The surface this binder covers is a shallow, mostly greasy patch, bordered by charged residues. It belongs to a GyrI-like domain-containing protein from Conchiformibius steedae, and the binder is a 77-residue minibinder. Structures and effects alike are computed, not measured: each effect comes from comparing how a structure prediction model scores the interfaces.

Target sequence: MTDKYFSQNIISALPAFRVAGVGAWCYADAYADTVAQLQARWQQAAWAKDLPAFSRSLYCARRVAADGRLQLVWGSLCTPDATLPDEAAEIWLPPQQYQVFECNEILPLAEIWQQIQHHAPNGEPYGGFENYSPQGGVRVYIGMGGTVEMDEEIIDE

Starting binder sequence: SIIEELKKMSPKEIKKNGEYKVVEIKLISPEDVEDDEYDVEVTFKRKDGKITKEKINMIDPAQMGLAWILYLILKKQ

Folding the sequences together gives this model.
């Protein structure tokens, strides 16, 4: 594996936000199968249309647990102040920097998942998410931690 | 555009920007979008009182970050 993926990608600082939808736990090597199962559950969730979405994209958020498992939520990016349906699971991602990858023929999603496992091999607590656009594009955000100026400005006000 | 100007600014600079004030943010309905590229519409009030609307593409990380900052600013007023 080369460092070209890290050197070619955008670093993006984002504030805290949440993804709400259907959830599950898995180990990293079951990531793709678990996402597929969540997508199927999402399509059958009658309450999904009631989520207070802030984007037309769908998202898969992930949080790394201390025991090495991932918590996944597949669903919508939801405004922080809105009430969610009781059925919804959620993940809050902290204010942090992300390394961003665009999936394409050269960098398919499966290869990005190998980078995810490499990037957080010792249970790093940063998490991340994927943006699945209505047009079929996928961008992967790998949390890098760090201090985000946005939160300091928001807190000060 | 306003979006291209603001996405180059820090959150502090955006909040203190006296030329544009965010007054509304809404998700664009799929039926109102001829191009799937845009998700969010932001309404600004300029110094002269003129209302200007801009569209944001949430696939672009910089625009996603900006939209979220503008939302947080709007909700704190």

In the starting model, the binder's last helix carries M64, W68, Y71 and L72. M64 and W68 lie over the target's F17, M64 also meets F129, Y71 reaches F54 and D81, and L72 meets I154. Nearby, the binder's K75 pairs with the target's acidic D81, and K15 with E157. Binder loops and strands surround the target's basic R56, where D36 and D39 supply negative charge. I59, in the loop before the last helix, rests on the target's S133 and R139.

Each variant below makes one replacement in the working design, the best design so far, and is judged against it.

## Variant E37I

Problem: E37 sits in a binder loop near the target's basic R56. What happens when isoleucine takes the place of this acid?

Solution: E37I is predicted to be deleterious, so the working design keeps E37. The glutamate only grazes the target's R56, while I37 packs against Q135. Elsewhere, P61 gains R139 and P30 loses R56. A likely reason is that a greasy side chain gains little from polar Q135, while a negative charge near R56 is lost.

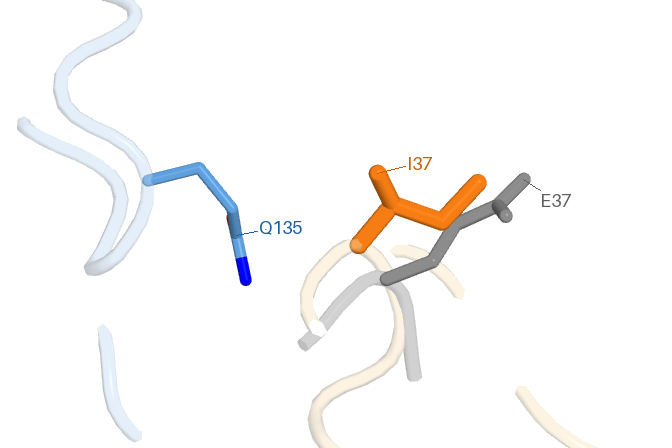
Close-up of E37I, with the old side chain in gray, the new one in orange and the target's Q135 in blue. Only one of the repeated predictions is pictured each time, with dashes for its possible hydrogen bonds; the text counts only contacts that most of the models share.

## Variant M64F

Problem: M64 faces the target from the last helix. Does a phenylalanine serve better here than the flexible methionine?

Solution: This replacement is predicted to be deleterious, and M64 stays. Methionine packs on the target's F17 and F129. F64 keeps F129 and adds L14, Y59 and L77, but gives up F17. The longer contact list does not explain the loss; perhaps the stiffer ring fits this pocket less comfortably.

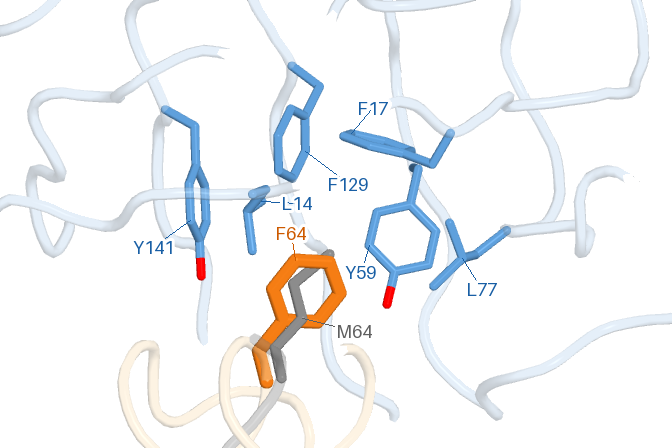
Close-up of M64F beside the target's L14, F17, Y59, L77, F129 and Y141.

## Variant I59Y

Problem: I59 lies in the loop leading into the last helix. What does a larger, aromatic side chain with a hydroxyl do there?

Solution: I59Y is predicted to be beneficial and joins the working design. I59 packs on the target's S133 and R139. Y59 keeps both and spreads over E102, N131, G137 and V138, with side-chain hydrogen bonds to E102 and to the backbone of V138. The binder's own backbone bond to R139 persists. Around it, V33 gains R56, P30 loses R56 and M58 loses F54. Tyrosine probably suits this mixed surface because it offers both a broad ring and a polar group.

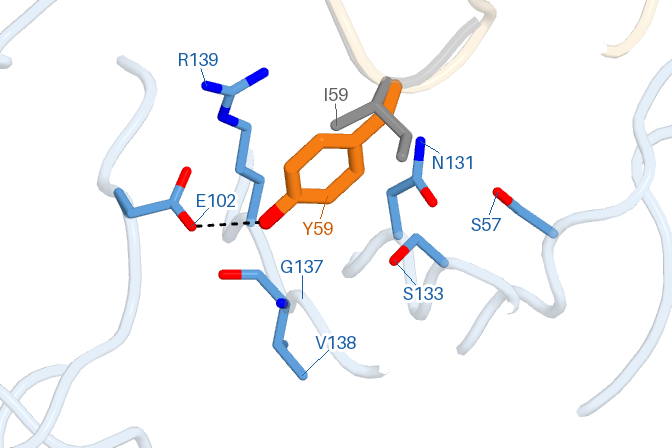
Close-up of I59Y, with the target's S57, E102, N131, S133, G137, V138 and R139.

## Variant Y59D

Problem: The same loop position now holds Y59. Can a short, acidic aspartate do its job?

Solution: No: Y59D is predicted to be deleterious, and Y59 remains. D59 makes hydrogen bonds to the target's S57, N131 and S133 and keeps the backbone bond to R139, but it packs only on S133. Contact with E102, G137 and V138 disappears. Away from the site, L27 loses A53, V33 loses R56, and M58 loses its backbone bond to N131. The small side chain presumably cannot cover what the tyrosine ring covers, even with new polar bonds.

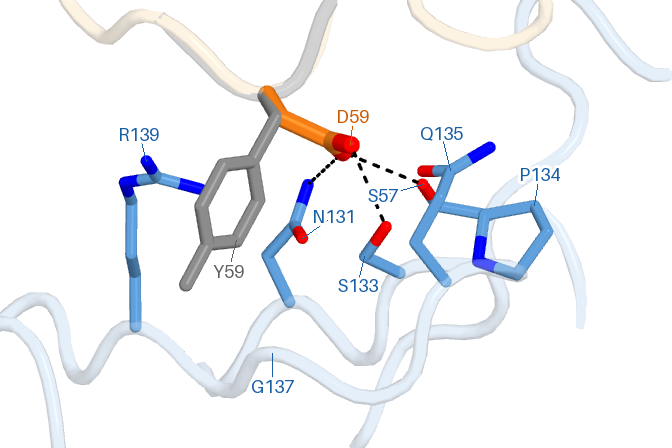
Close-up of Y59D near the target's S57, N131, S133, P134, Q135, G137 and R139.

## Variant D60E

Problem: D60, next to Y59, is acidic, and glutamate is the same charge on a longer arm. Does the extra length matter?

Solution: The prediction is neutral, so D60 is retained. Both side chains only brush the target's R139. Elsewhere, D39 exchanges its salt bridge with R56 for a hydrogen bond to that residue's backbone, L27 loses A53 and M64 loses L14. Keeping the same charge in a spot with little contact plausibly leaves little to change.

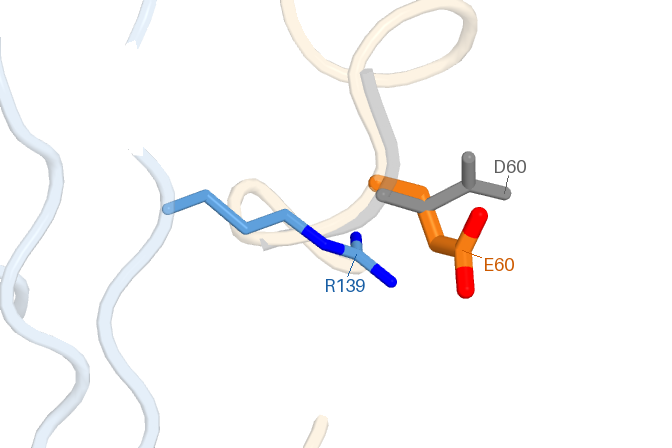
Close-up of D60E and the target's R139.

## Variant K76Y

Problem: K76 is near the end of the last helix, facing an acidic stretch of the target. What if its positive charge gives way to an aromatic ring?

Solution: K76Y is predicted to be neutral and is not carried forward. K76 lightly touches the target's D156, whereas Y76 packs on I155. At the same time K12 gains packing and a salt bridge with E153, K15 gains a salt bridge with E157, L27 loses A53 and M64 loses L14. Greasy contact may simply be making up for the lost charge.

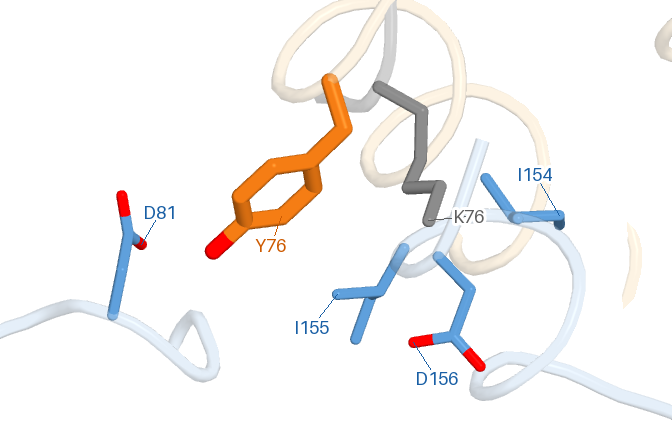
Close-up of K76Y with the target's D81, I154, I155 and D156.

## Variant Y38F

Problem: Y38 and phenylalanine differ by one hydroxyl. Is that group needed in this loop?

Solution: Apparently not: Y38F is predicted to be neutral, and Y38 stays. The tyrosine has only slight contact with the target's R56, and F38 forms a backbone hydrogen bond to the same residue. No listed contact depends on the tyrosine's hydroxyl, which fits the result.

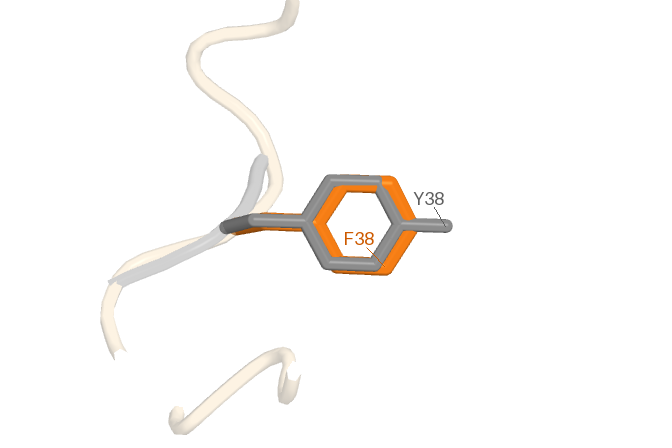
Close-up of Y38F, where no target residue is close enough to be drawn.

## Variant P61W

Problem: P61 begins the last helix. Would the largest side chain of all, tryptophan, make better use of this place?

Solution: P61W is predicted to be strongly deleterious, so P61 is kept. The proline packs on the target's R139 and Y141; W61 holds both and adds I10, S12 and V100. K12 also gains a salt bridge with E153 and M64 gains Y59, while L27 loses A53. Contacts alone would suggest the opposite result, so the cause is unclear, though crowding by the bulky ring is a reasonable guess.

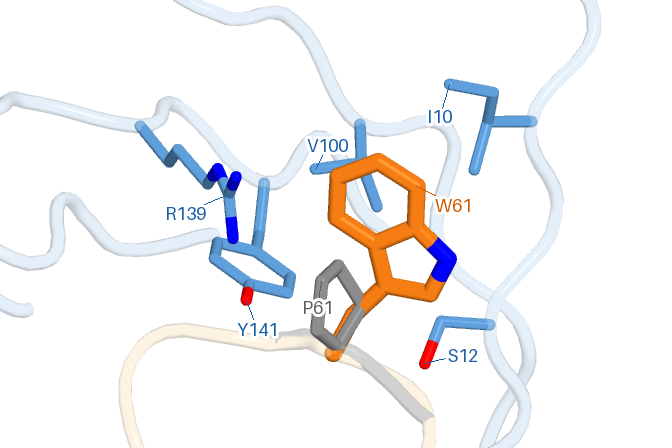
Close-up of P61W against the target's I10, S12, V100, R139 and Y141.

## Variant W68I

Problem: W68 sits in the middle of the last helix, over the greasy patch. What happens when a much smaller isoleucine replaces it?

Solution: W68I is predicted to be beneficial, and the working design now carries I68 alongside Y59. W68 packs on the target's P15, F17, F54, L77, T79 and P80 and bonds to the backbone of A16. I68 keeps only P15 and F17. Elsewhere, K15 gains a hydrogen bond to the backbone of I154, D39 gains one to the backbone of R56, and Y71 packs on D81. The contacts at the site do not account for the gain; a smaller greasy side chain may fit with less strain.

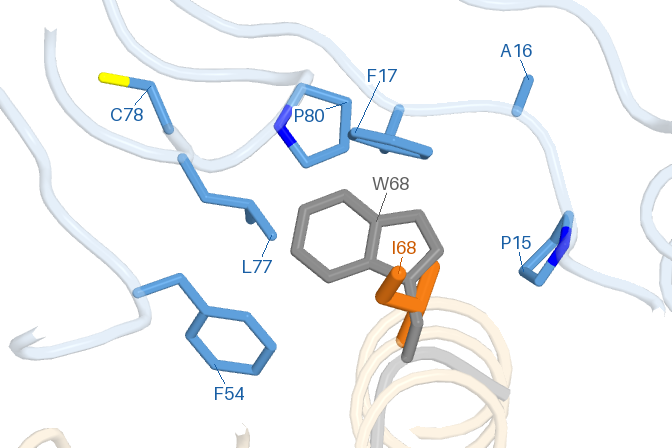
Close-up of W68I around the target's P15, A16, F17, F54, L77, C78 and P80.

## Variant D36G

Problem: D36 is a loop residue near the target's R56. Does anything depend on its side chain?

Solution: Little seems to, since D36G is predicted to be neutral; D36 stays all the same. The aspartate makes backbone hydrogen bonds to the target's R56 and Q135 and packs on Q135. G36 loses the packing but keeps both bonds, as expected of bonds that need no side chain.

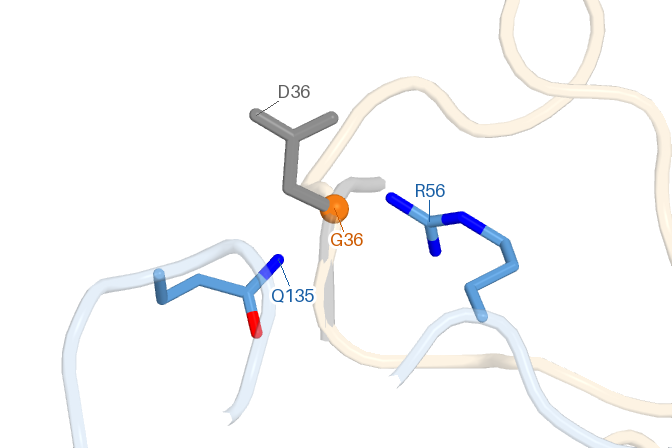
Close-up of D36G with the target's R56 and Q135.

## Variant P61G

Problem: Position 61 returns, this time with the side chain removed altogether. Does the helix start still need its proline?

Solution: P61G is predicted to be neutral, and P61 remains. The proline packs on the target's Y141; G61 makes only faint contact with S12, L14, R139 and Y141, while M64 gains L77. So little contact is at stake here that a small residue probably suffices.

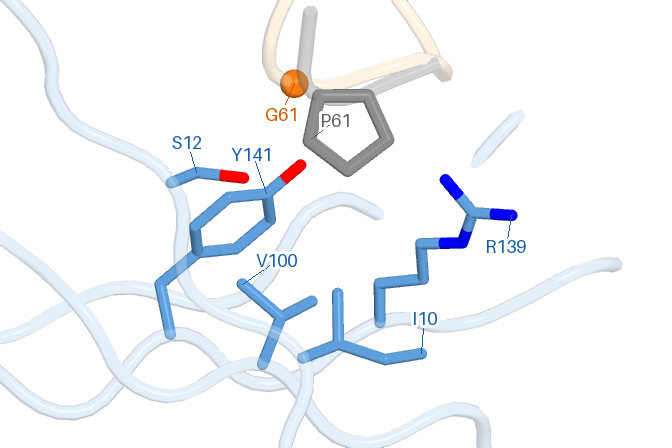
Close-up of P61G near the target's I10, S12, V100, R139 and Y141.

## Variant L72F

Problem: L72 is a greasy residue on the last helix. Does a larger, aromatic one improve its hold?

Solution: L72F is predicted to be neutral and is set aside. L72 packs on the target's I154; F72 does too, and adds P80. Meanwhile K15 loses its hydrogen bond to the backbone of I154. The added greasy contact may be offset by that loss.

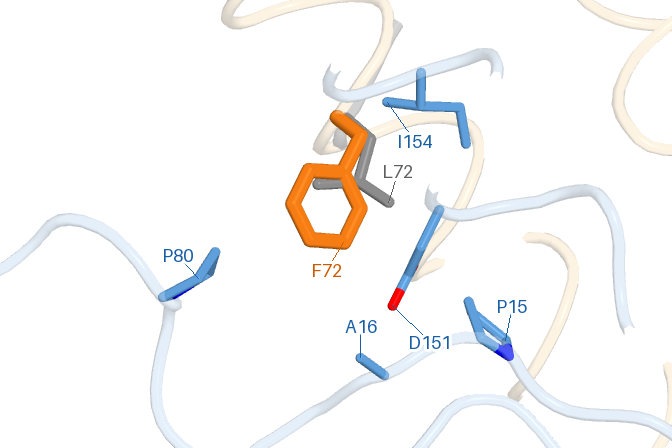
Close-up of L72F with the target's P15, A16, P80, D151 and I154.

## Variant D35S

Problem: D35 is an acidic loop residue. Can a small, uncharged serine stand in?

Solution: It can, by a neutral prediction, though D35 is kept. D35 has no lasting contact with the target, while S35 makes a backbone hydrogen bond to R56. D39 gains packing and a hydrogen bond at S55, and V40 gains F54; I25 loses F54, and L27 loses S55 and R56. Gains and losses look roughly balanced.

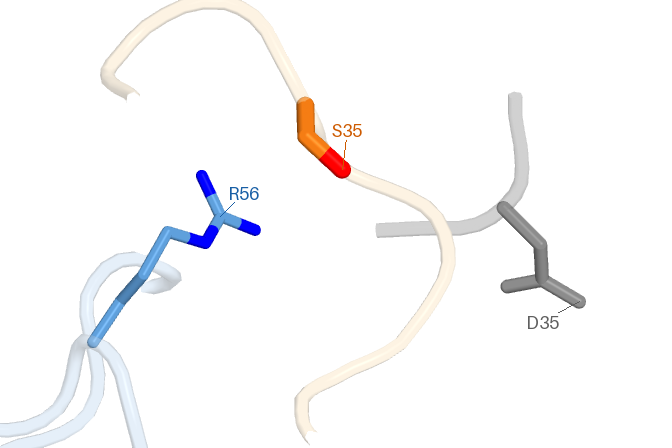
Close-up of D35S near the target's R56, with the old binder laid onto the new pose.

## Variant M58Q

Problem: M58, in the loop before the last helix, is greasy. What does a polar glutamine do in its place?

Solution: M58Q is predicted to be neutral, so M58 holds its place. The methionine packs on the target's S55 and makes a backbone bond to N131. Q58 loses both but bonds through its side chain to the backbone of F54. K12 also gains a backbone bond to E153, D39 gains S55 and V40 gains F54. One polar contact seems to stand in for another.

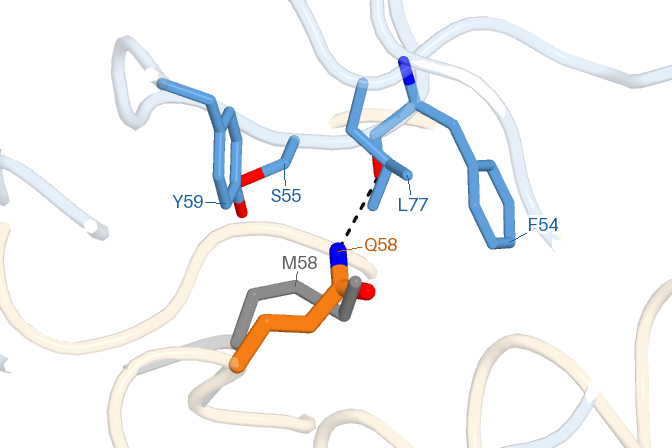
Close-up of M58Q beside the target's F54, S55, Y59 and L77.

## Variant K12S

Problem: K12, on an early helix, faces the target's acidic end. Is its long, charged side chain needed?

Solution: K12S is predicted to be neutral, and K12 stays. Lysine packs on the target's E153, which S12 hardly reaches, and L27 loses R56. No salt bridge is listed for K12 in the working design, so the charge may be contributing little.

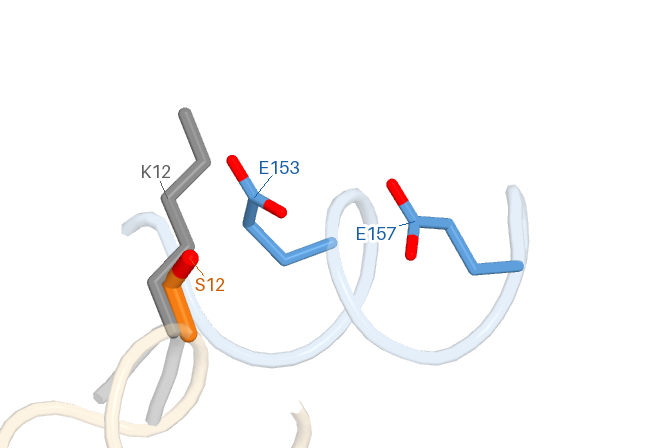
Close-up of K12S with the target's E153 and E157.

## Variant I69L

Problem: Isoleucine and leucine are the same size but branch differently. Does I69, on the last helix, care which it is?

Solution: I69L is predicted to be neutral and is not adopted. I69 packs on the target's P15 and M150, while L69 keeps only a faint touch on P15. The similar size and greasiness of the two may explain why so little changes.

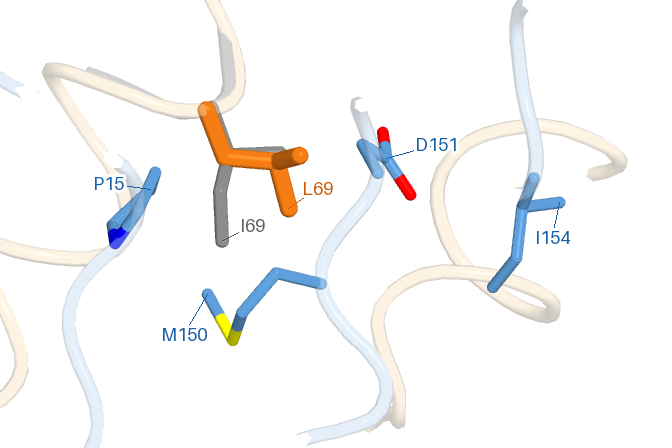
Close-up of I69L and the target's P15, M150, D151 and I154.

## Variant M58L

Problem: Position 58 is tested again, now with a greasy leucine. Is this a better match than methionine?

Solution: M58L is predicted to be neutral, and M58 is retained. L58 packs on the target's F54 as well as S55 but loses the backbone bond to N131. I28 gains packing on R56, S29 a backbone bond to R56, and D39 a bond to S55. Against that, K15 loses its bond to I154, L27 loses R56 and D36 loses Q135. The exchange looks even.

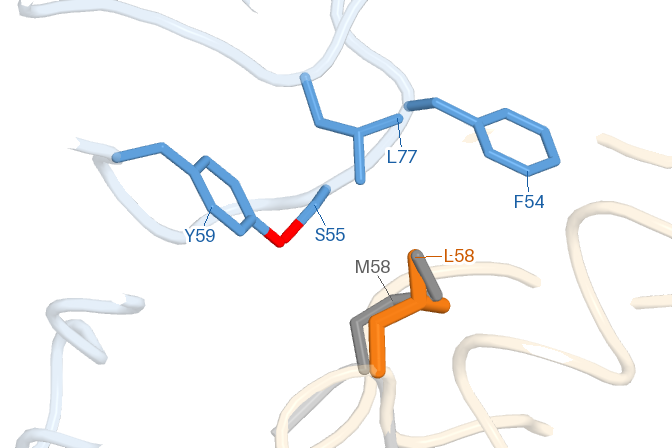
Close-up of M58L with the target's F54, S55, Y59 and L77.

## Variant K16Y

Problem: K16 is a basic residue on an early helix, close to the target's E157. What if tyrosine replaces it?

Solution: K16Y is predicted to be neutral, leaving K16 in place. The lysine scarcely meets E157, whereas Y16 packs on it and forms a hydrogen bond. Giving up a positive charge beside an acid may cancel that benefit.

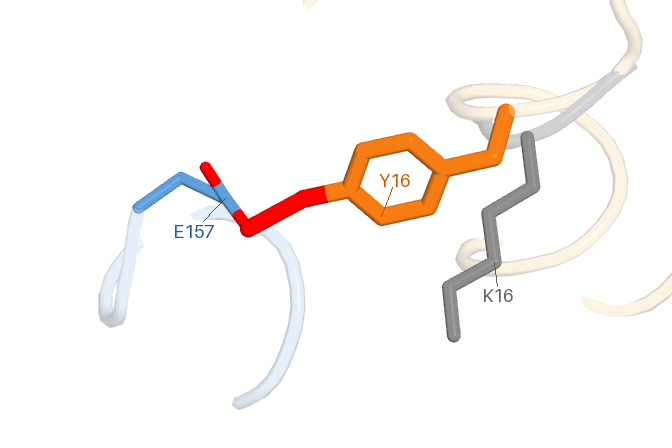
Close-up of K16Y and the target's E157.

## Variant K12N

Problem: Position 12 comes up once more, with a shorter, polar asparagine. Does it find a use?

Solution: It finds new partners, yet K12N is predicted to be neutral, and K12 stays. Packing on the target's E153 gives way to packing on M150 and D151, with a side-chain bond to the backbone of D151. K76 gains D156, but K15 loses its bond to I154. New polar contact probably compensates for the old.

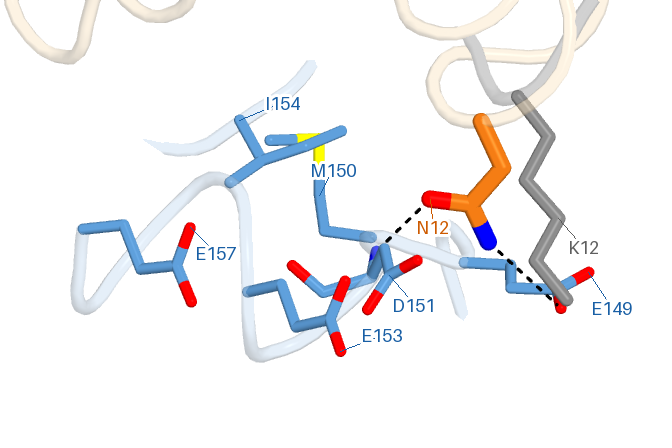
Close-up of K12N among the target's E149, M150, D151, E153, I154 and E157.

## The final design

The best design carries two replacements, I59Y and W68I, and is predicted to be strongly beneficial relative to the start.

Final binder sequence: SIIEELKKMSPKEIKKNGEYKVVEIKLISPEDVEDDEYDVEVTFKRKDGKITKEKINMYDPAQMGLAIILYLILKKQ

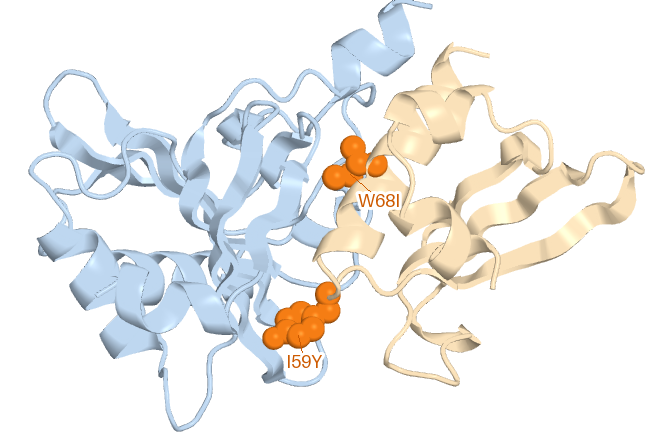
The whole final complex, with the target in pale blue, the binder in pale orange and the side chains that differ from the start as orange spheres.

## What this target wants from a binder

The predictions favor a tyrosine at position 59, where the target's E102, S133, V138 and R139 offer both polar and greasy contact; isoleucine and aspartate both fare worse. On the last helix they favor greasy side chains of moderate size: methionine over phenylalanine at 64, and isoleucine over tryptophan at 68. Position 61 accepts proline or glycine but not tryptophan. At 37, glutamate is preferred to isoleucine near R56.

Other positions are forgiving. Single replacements at 12, 16, 35, 36, 38, 58, 60, 69, 72 and 76 are all predicted to be neutral, even when contacts shift. Some contacts in the final model were never tested by replacement: D39 with R56, K75 with D81, K15 with I154 and E157, and Y71 with F54 and D81. Their opposite charges and greasy packing make chemical sense, but their importance remains open.

What to avoid, then, is bulk at 61, 64 and 68, a greasy residue at 37, and a small acid at 59. Counting contacts is a poor guide here: P61W gains them and fares far worse, while W68I loses them and fares better.